Shaping an antibody Fv against an HPt domain protein

A glutamate on one of the target's helices made a natural landmark, because the starting antibody laid its CDR-H3 loop right against it. The target was an HPt domain-containing protein from Magnetospirillum, and the binder was an antibody Fv. Every structure and every effect on binding described here came from a model's predictions, and none was measured.

The target sequence: MSRVVPPAIPAGLEGLLGRFIEEMQGDLARLLALAESGDDGLAEHLHAMRGKCAMFGEDILFAELSAIEAGGRPDSLQLAAISARVAELASLRDTPGS

The starting design: VH: EVQLQQSGAELVRPGALVKLSCKASGFTITDHHIHWVKQRPEQGLEWIGRIDPSNGDTIYDPKFQGKASITADTSSNTAYLQLSSLTSEDTAVYYCARGLLKLFDSGADYWGQGTSVTVSS VL: DIQMTQSPASLSVSVGETVTITCRASENIGFNIAWYQQKQGKSPQLLVYAVAALADGVPSRFSGSGSGTQYSLKINSLQSEDFGNYYCQHGGSRKPATFGGGTKLEIK

Predicted structure:
Amino acid sequence: MSRVVPPAIPAGLEGLLGRFIEEMQGDLARLLALAESGDDGLAEHLHAMRGKCAMFGEDILFAELSAIEAGGRPDSLQLAAISARVAELASLRDTPGS
Amino acid sequence: EVQLQQSGAELVRPGALVKLSCKASGFTITDHHIHWVKQRPEQGLEWIGRIDPSNGDTIYDPKFQGKASITADTSSNTAYLQLSSLTSEDTAVYYCARGLLKLFDSGADYWGQGTSVTVSS
Amino acid sequence: DIQMTQSPASLSVSVGETVTITCRASENIGFNIAWYQQKQGKSPQLLVYAVAALADGVPSRFSGSGSGTQYSLKINSLQSEDFGNYYCQHGGSRKPATFGGGTKLEIK
């Protein structure tokens, strides 16, 4: 059974992991809606998601989001990877002491 | 306010045909897939099929091929489920539901109240 | 057709406990999974889709996880309003959908 690689959370942000996870779940929902519609807001949303990932040391999701070509739409393999990583992050709420 | 209003309960005889309706308000049905789901008493959910009302395309569970026919009337913002050659196994509640997204398997975010169909001899 | 094997069939638990319901797909389904709650006599309600995306208005104590063929819905700190039936679903857009067999969640 593989272990989930946690974000390299900067000192002082550990208590905000739960909020970060909730934001990523909502951001995933919005990403799917923007990818379906082809709205110009997709690029801005990806930029905001990457910024949050960078702030929390979440390098895996950051890299997945960054792989989406500028001005392009994510394909279904990219969305599956992003979705799987968000799900992995959500599983970290199993850890007591937060 | 997004709503799906389904037609009233049906009591029918074996061998009959029934056509159920699902009227949408608060959204335009051509922007979504409309799904139909069967639930027999005390049983789980069975997916029947869905329609894309913008072009009339349908997909059915193979189990319902020849049993179910899904159509839509965009001018009345209404989807329909027709069931033919009814038997006692068709006795169930039938739901219509709105697909959240068309391009992705996103589930159905709004459901009608259900229509009870009873097939009795 | 893809089969969805949902477990357990029923659970009896107390308010405040953490519950996990699982679905196993007969093949890799990627992110094409959704979870529903259905209370007695009511229509189903969407909880989670695309593995981890929360439907609008769904409390954050609900979370989805999984990849490949193994998927889970977790309810942290169970509330009295969470009792009812739960279903997973694969597909429905470009391929036929399949529901899991359901999980009845009862108060202990």

Numbering ran sequentially along each chain. Binder residues are marked heavy-chain or light-chain, and the rest belong to the target.

That glutamate was E36. Heavy-chain K102 and L103 hydrogen-bonded to it through their backbones, while heavy-chain L101 and F104 packed on it and on nonpolar neighbours. The light chain covered the adjoining helical surface. Each variant was made from, and compared with, the best design so far, which we will call the incumbent.

We begin with heavy-chain L103->K, which sent computed binding sharply down. The leucine had packed on E36, but with lysine the model found no reliable pose. A positive charge beside a glutamate looked attractive on paper, yet the leucine's nonpolar packing may have been worth more.

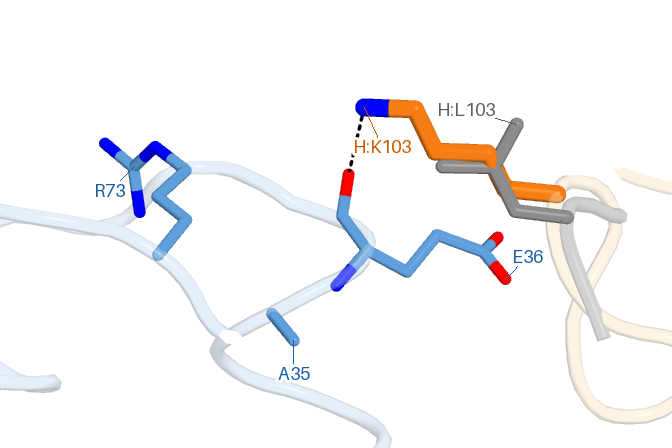
Heavy-chain L103->K, with the old side chain in gray, the new one in orange, and target A35, E36 and R73 in blue. Throughout, dashed lines are the polar contacts of just the one model drawn; the text follows the consensus of the predictions, so the two can differ.

Heavy-chain F104->Y scored far below the incumbent. The phenylalanine had rested on A35, E36 and L79, and the variant could not be placed with confidence. Tyrosine added only a hydroxyl, so perhaps this patch had no room or partner for a polar tip.

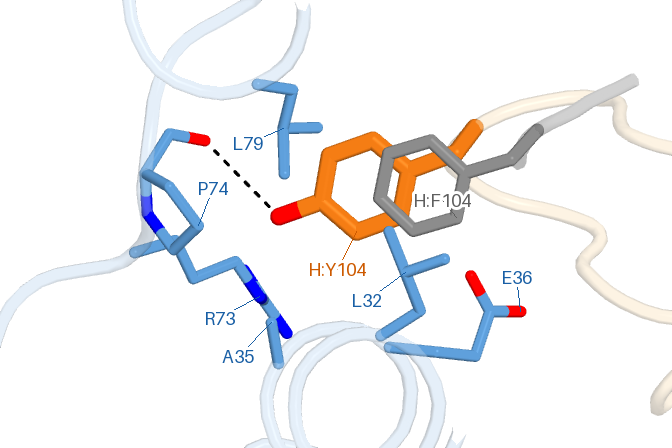
Heavy-chain F104->Y among target L32, A35, E36 and L79.

Heavy-chain L101->I with light-chain V51->G was computed to be strongly unfavorable. The leucine had packed on L32 and E36, and the valine had grazed S83 and A87. No dependable pose remained. Branching near the backbone in one loop or extra flexibility in the other could have been responsible.

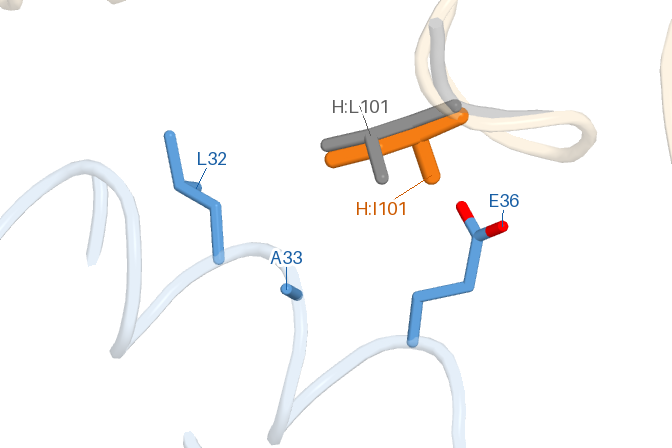
Heavy-chain L101->I, overlaid on the earlier pose, beside target L32, A33 and E36.

When heavy-chain L101->I was paired with light-chain F31->M, computed binding again went far down. The light-chain ring had spread over S76, L79, A80 and S83, a surface that flexible methionine might cover less well. With the pose uncertain and the isoleucine never tried alone, neither edit could be singled out.

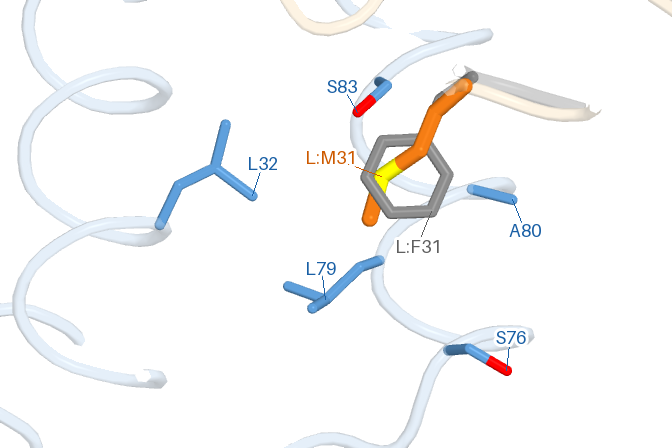
Light-chain F31->M facing target S76, L79, A80 and S83.

Heavy-chain L101->F plus light-chain F31->Y scored far below the starting design, which was still the incumbent. One edit added bulk where leucine had met L32 and E36, and the other added a hydroxyl near L79 and A80. Crowding was plausible, though there was no trustworthy pose to confirm it.

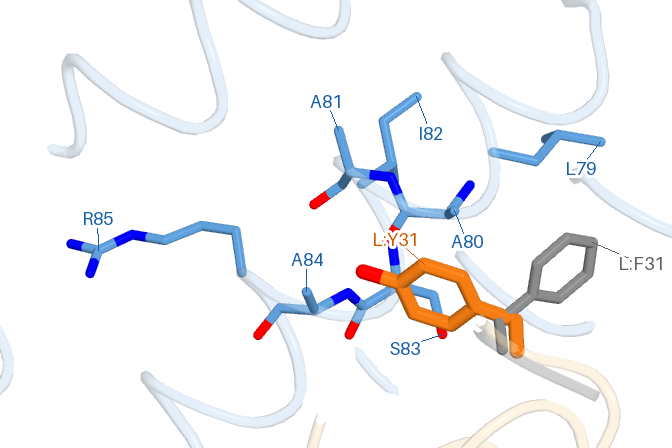
Light-chain F31->Y, overlaid on the earlier pose, along target residues L79 to R85.

Next came heavy-chain D105->G with light-chain G30->S and V51->I, and computed binding went up by a wide margin. Where valine had only brushed the target, the larger isoleucine packed on S83, A84 and A87. The new serine just reached A80, heavy-chain position 105 made no steady contact before or after, and light-chain A50 lost its backbone hydrogen bond to S83. Filling the space over two small alanines was a likely benefit, although the other edits may have helped too. All three were carried forward.

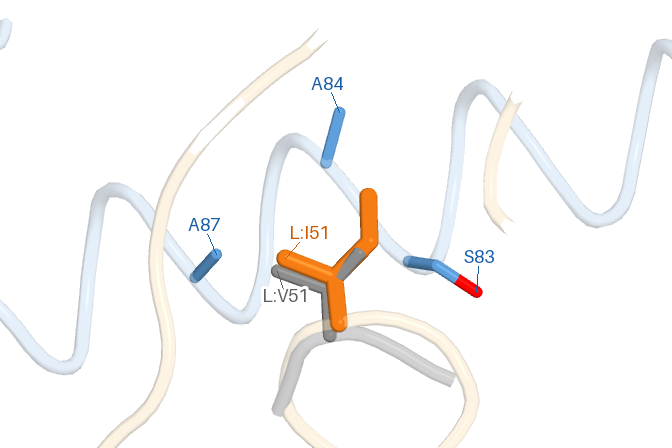
Light-chain V51->I against target S83, A84 and A87.

Heavy-chain H32->Y, L103->K and S106->L together scored below this new incumbent. The lysine kept the backbone bond to E36 but lost the leucine's packing and sat near R73, suggesting repulsion between like charges. The other two positions had no steady target contact in either design. Meanwhile, light-chain F31 traded S83 for S76, and light-chain A50 packed on L32 and regained its bond to S83.

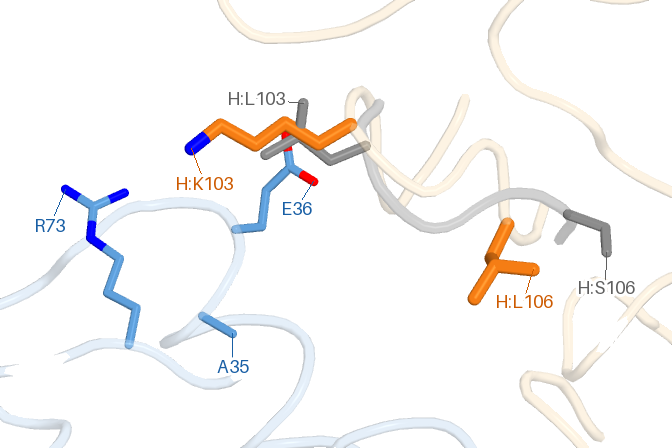
Heavy-chain L103->K and S106->L with target A35, E36 and R73.

Heavy-chain L101->G with light-chain R94->K was computed to be favorable. Glycine gave up the packing on L32 and only skimmed E36, but heavy-chain F104 gained a backbone hydrogen bond to E36 and packing on D75. Light-chain I51 stopped packing on S83, and light-chain position 94 made no steady contact either way. Glycine may have let the loop settle more comfortably, though it was not tested alone. Both edits joined the incumbent.

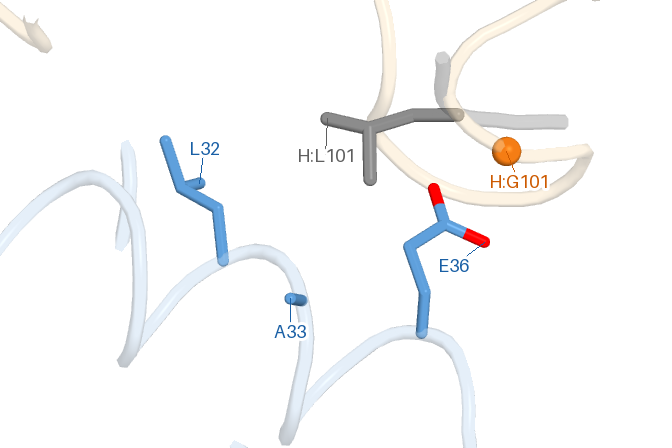
Heavy-chain L101->G beside target L32, A33 and E36.

With heavy-chain G101->K and light-chain A52->L and L54->V, computed binding went steeply down. The alanine had nestled against V86 and A87, and light-chain L54 had packed on Q25 and bonded to it backbone to backbone. The model offered no convincing arrangement afterwards. Long side chains may simply not have fitted where glycine and alanine had been.

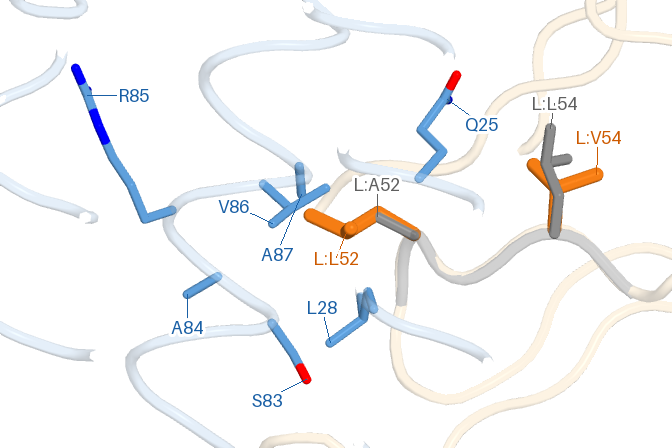
Light-chain A52->L and L54->V, overlaid on the earlier pose, near target Q25, L28, V86 and A87.

The variant carrying heavy-chain L103->D and F104->L and light-chain A50->Y scored far below the incumbent. It put an acid at a position bonded to acidic E36, removed the ring spanning A35, E36, D75, S76 and L79, and enlarged an alanine lying close to L28, L32 and S83. Any of these might have explained why no clear pose emerged.

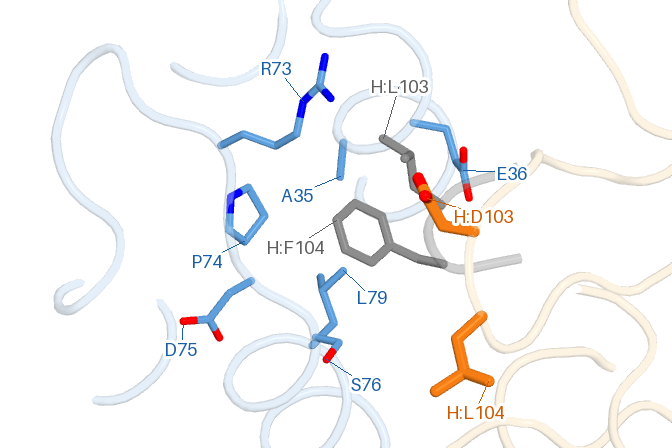
Heavy-chain F104->L and L103->D, overlaid on the earlier pose, near target A35, E36, R73 and L79.

Heavy-chain S106->L, on its own, moved computed binding up. Serine had made no lasting contact, whereas leucine packed on L32 and E36, the pair once covered by heavy-chain L101. Heavy-chain F104 let go of D75. The same edit had made no steady contact while heavy-chain L101 was present, so the glycine may have opened room for it. This variant became the incumbent.

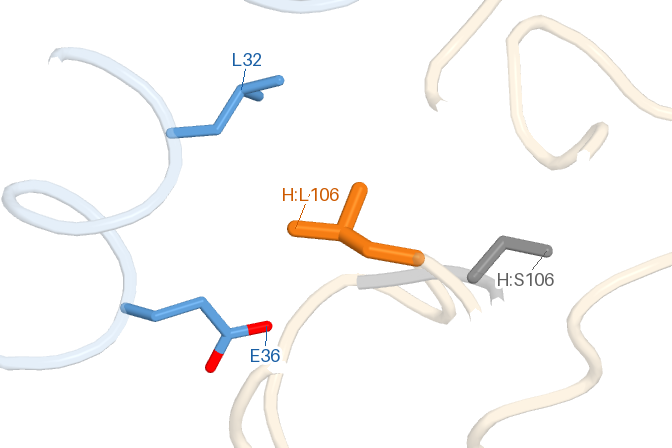
Heavy-chain S106->L against target L32 and E36.

Heavy-chain F104->L, on its own, was computed to be unfavorable. Leucine kept the backbone bond to E36 and the contact with L79, but no longer packed on A35, E36 or S76. Heavy-chain L106 also lost its packing on E36. Being nonpolar was apparently not enough without the breadth of the ring.

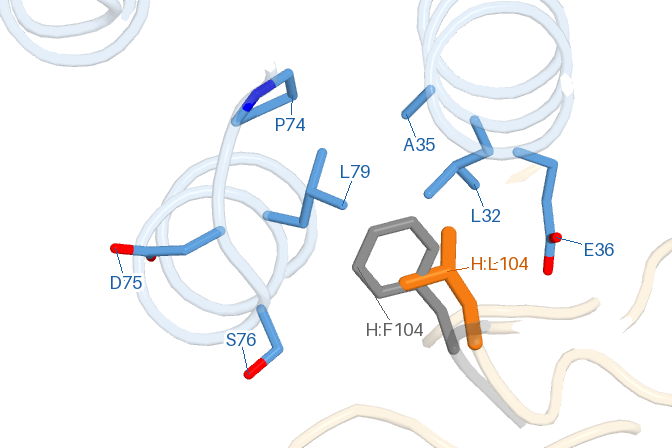
Heavy-chain F104->L among target A35, E36, S76 and L79.

Heavy-chain K102->R combined with F104->K scored far below the incumbent. Both original residues had bonded to E36 through their backbones, and the variant had no well-defined pose. Replacing the packed ring with a charged chain was the likelier cause, given the other edits there, but the arginine's share was unknown.

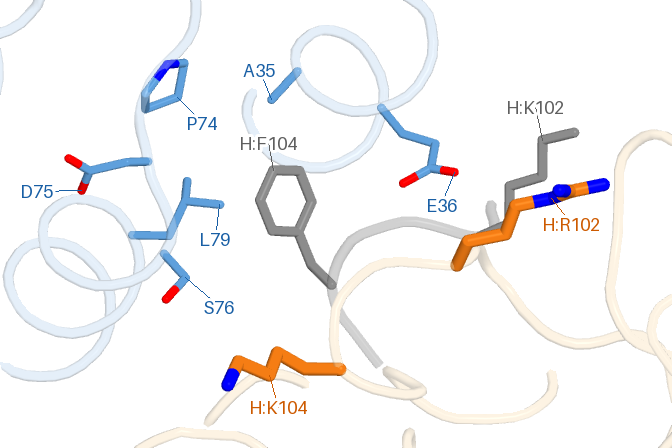
Heavy-chain F104->K and K102->R with target A35, E36, D75 and L79.

For heavy-chain G101->K with light-chain I51->V and L54->M, computed binding went a long way down. Lysine gained packing on A33 and E36, and methionine still lay on Q25, but valine lost A84 and scarcely reached A87. Heavy-chain F104 lost A35 and its backbone bond to E36, and heavy-chain L106 came off E36. The lysine may have displaced its loop while the valine left a gap.

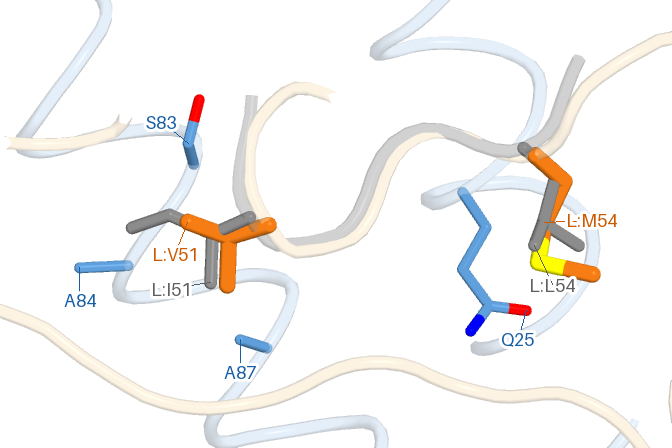
Light-chain I51->V and L54->M near target Q25, S83, A84 and A87.

Heavy-chain L103->T was computed to be highly unfavorable. Leucine had supplied both packing and a backbone bond to E36, and with threonine the model could not settle on a pose. A shorter, polar side chain branching near the backbone may have disturbed both.

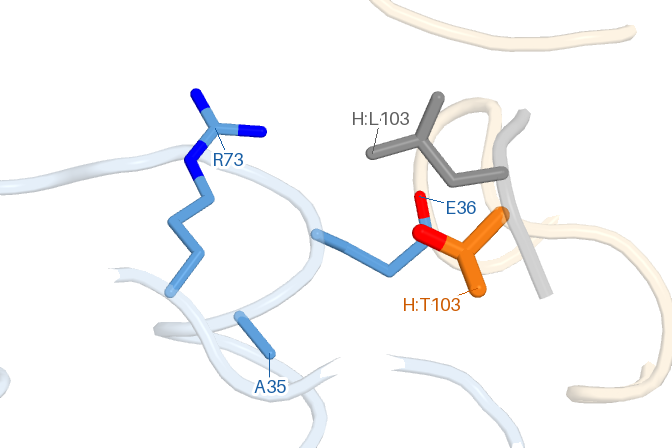
Heavy-chain L103->T, overlaid on the earlier pose, beside target A35, E36 and R73.

The best design overall therefore carried heavy-chain L101->G, D105->G and S106->L, and light-chain G30->S, V51->I and R94->K. It scored far above the start, with a confidently predicted interface.

Its sequence: VH: EVQLQQSGAELVRPGALVKLSCKASGFTITDHHIHWVKQRPEQGLEWIGRIDPSNGDTIYDPKFQGKASITADTSSNTAYLQLSSLTSEDTAVYYCARGLGKLFGLGADYWGQGTSVTVSS VL: DIQMTQSPASLSVSVGETVTITCRASENISFNIAWYQQKQGKSPQLLVYAIAALADGVPSRFSGSGSGTQYSLKINSLQSEDFGNYYCQHGGSKKPATFGGGTKLEIK

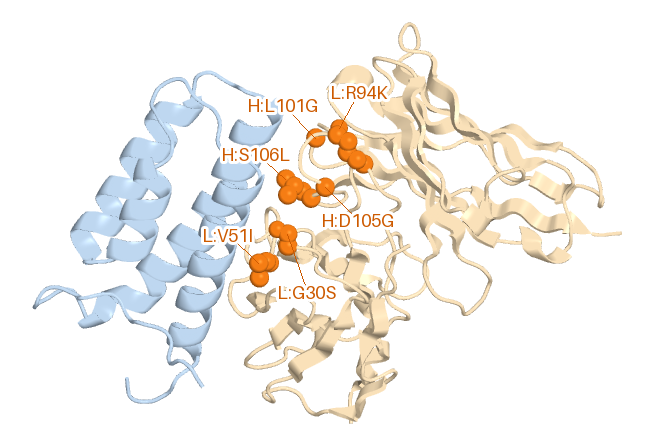
The whole final complex, with the target in pale blue, the binder in pale orange, and side chains differing from the start as orange spheres.

So what did this target want? The predictions favored gripping E36 with the backbone of heavy-chain residues 102 to 104 and surrounding it with nonpolar packing. On the heavy chain, that meant leucine at 103, phenylalanine at 104 and leucine at 106, with glycine at 101 apparently making room.

On the light chain, the favored design had F31 over L79 and A80, Y49 over A29 and L32, and I51 over A84 and A87, flanked by small alanines. Light-chain S60 bonded to E22 and R93, and light-chain K74 and N76 to D94, though these framework positions were never varied.

The predictions argued against polar or charged side chains at heavy-chain 103 and 104, and against shrinking that ring. Less certainly, because the edits came in groups, they also disfavored replacing light-chain F31, shrinking light-chain I51, or adding bulk at heavy-chain 101 and light-chain 50 and 52.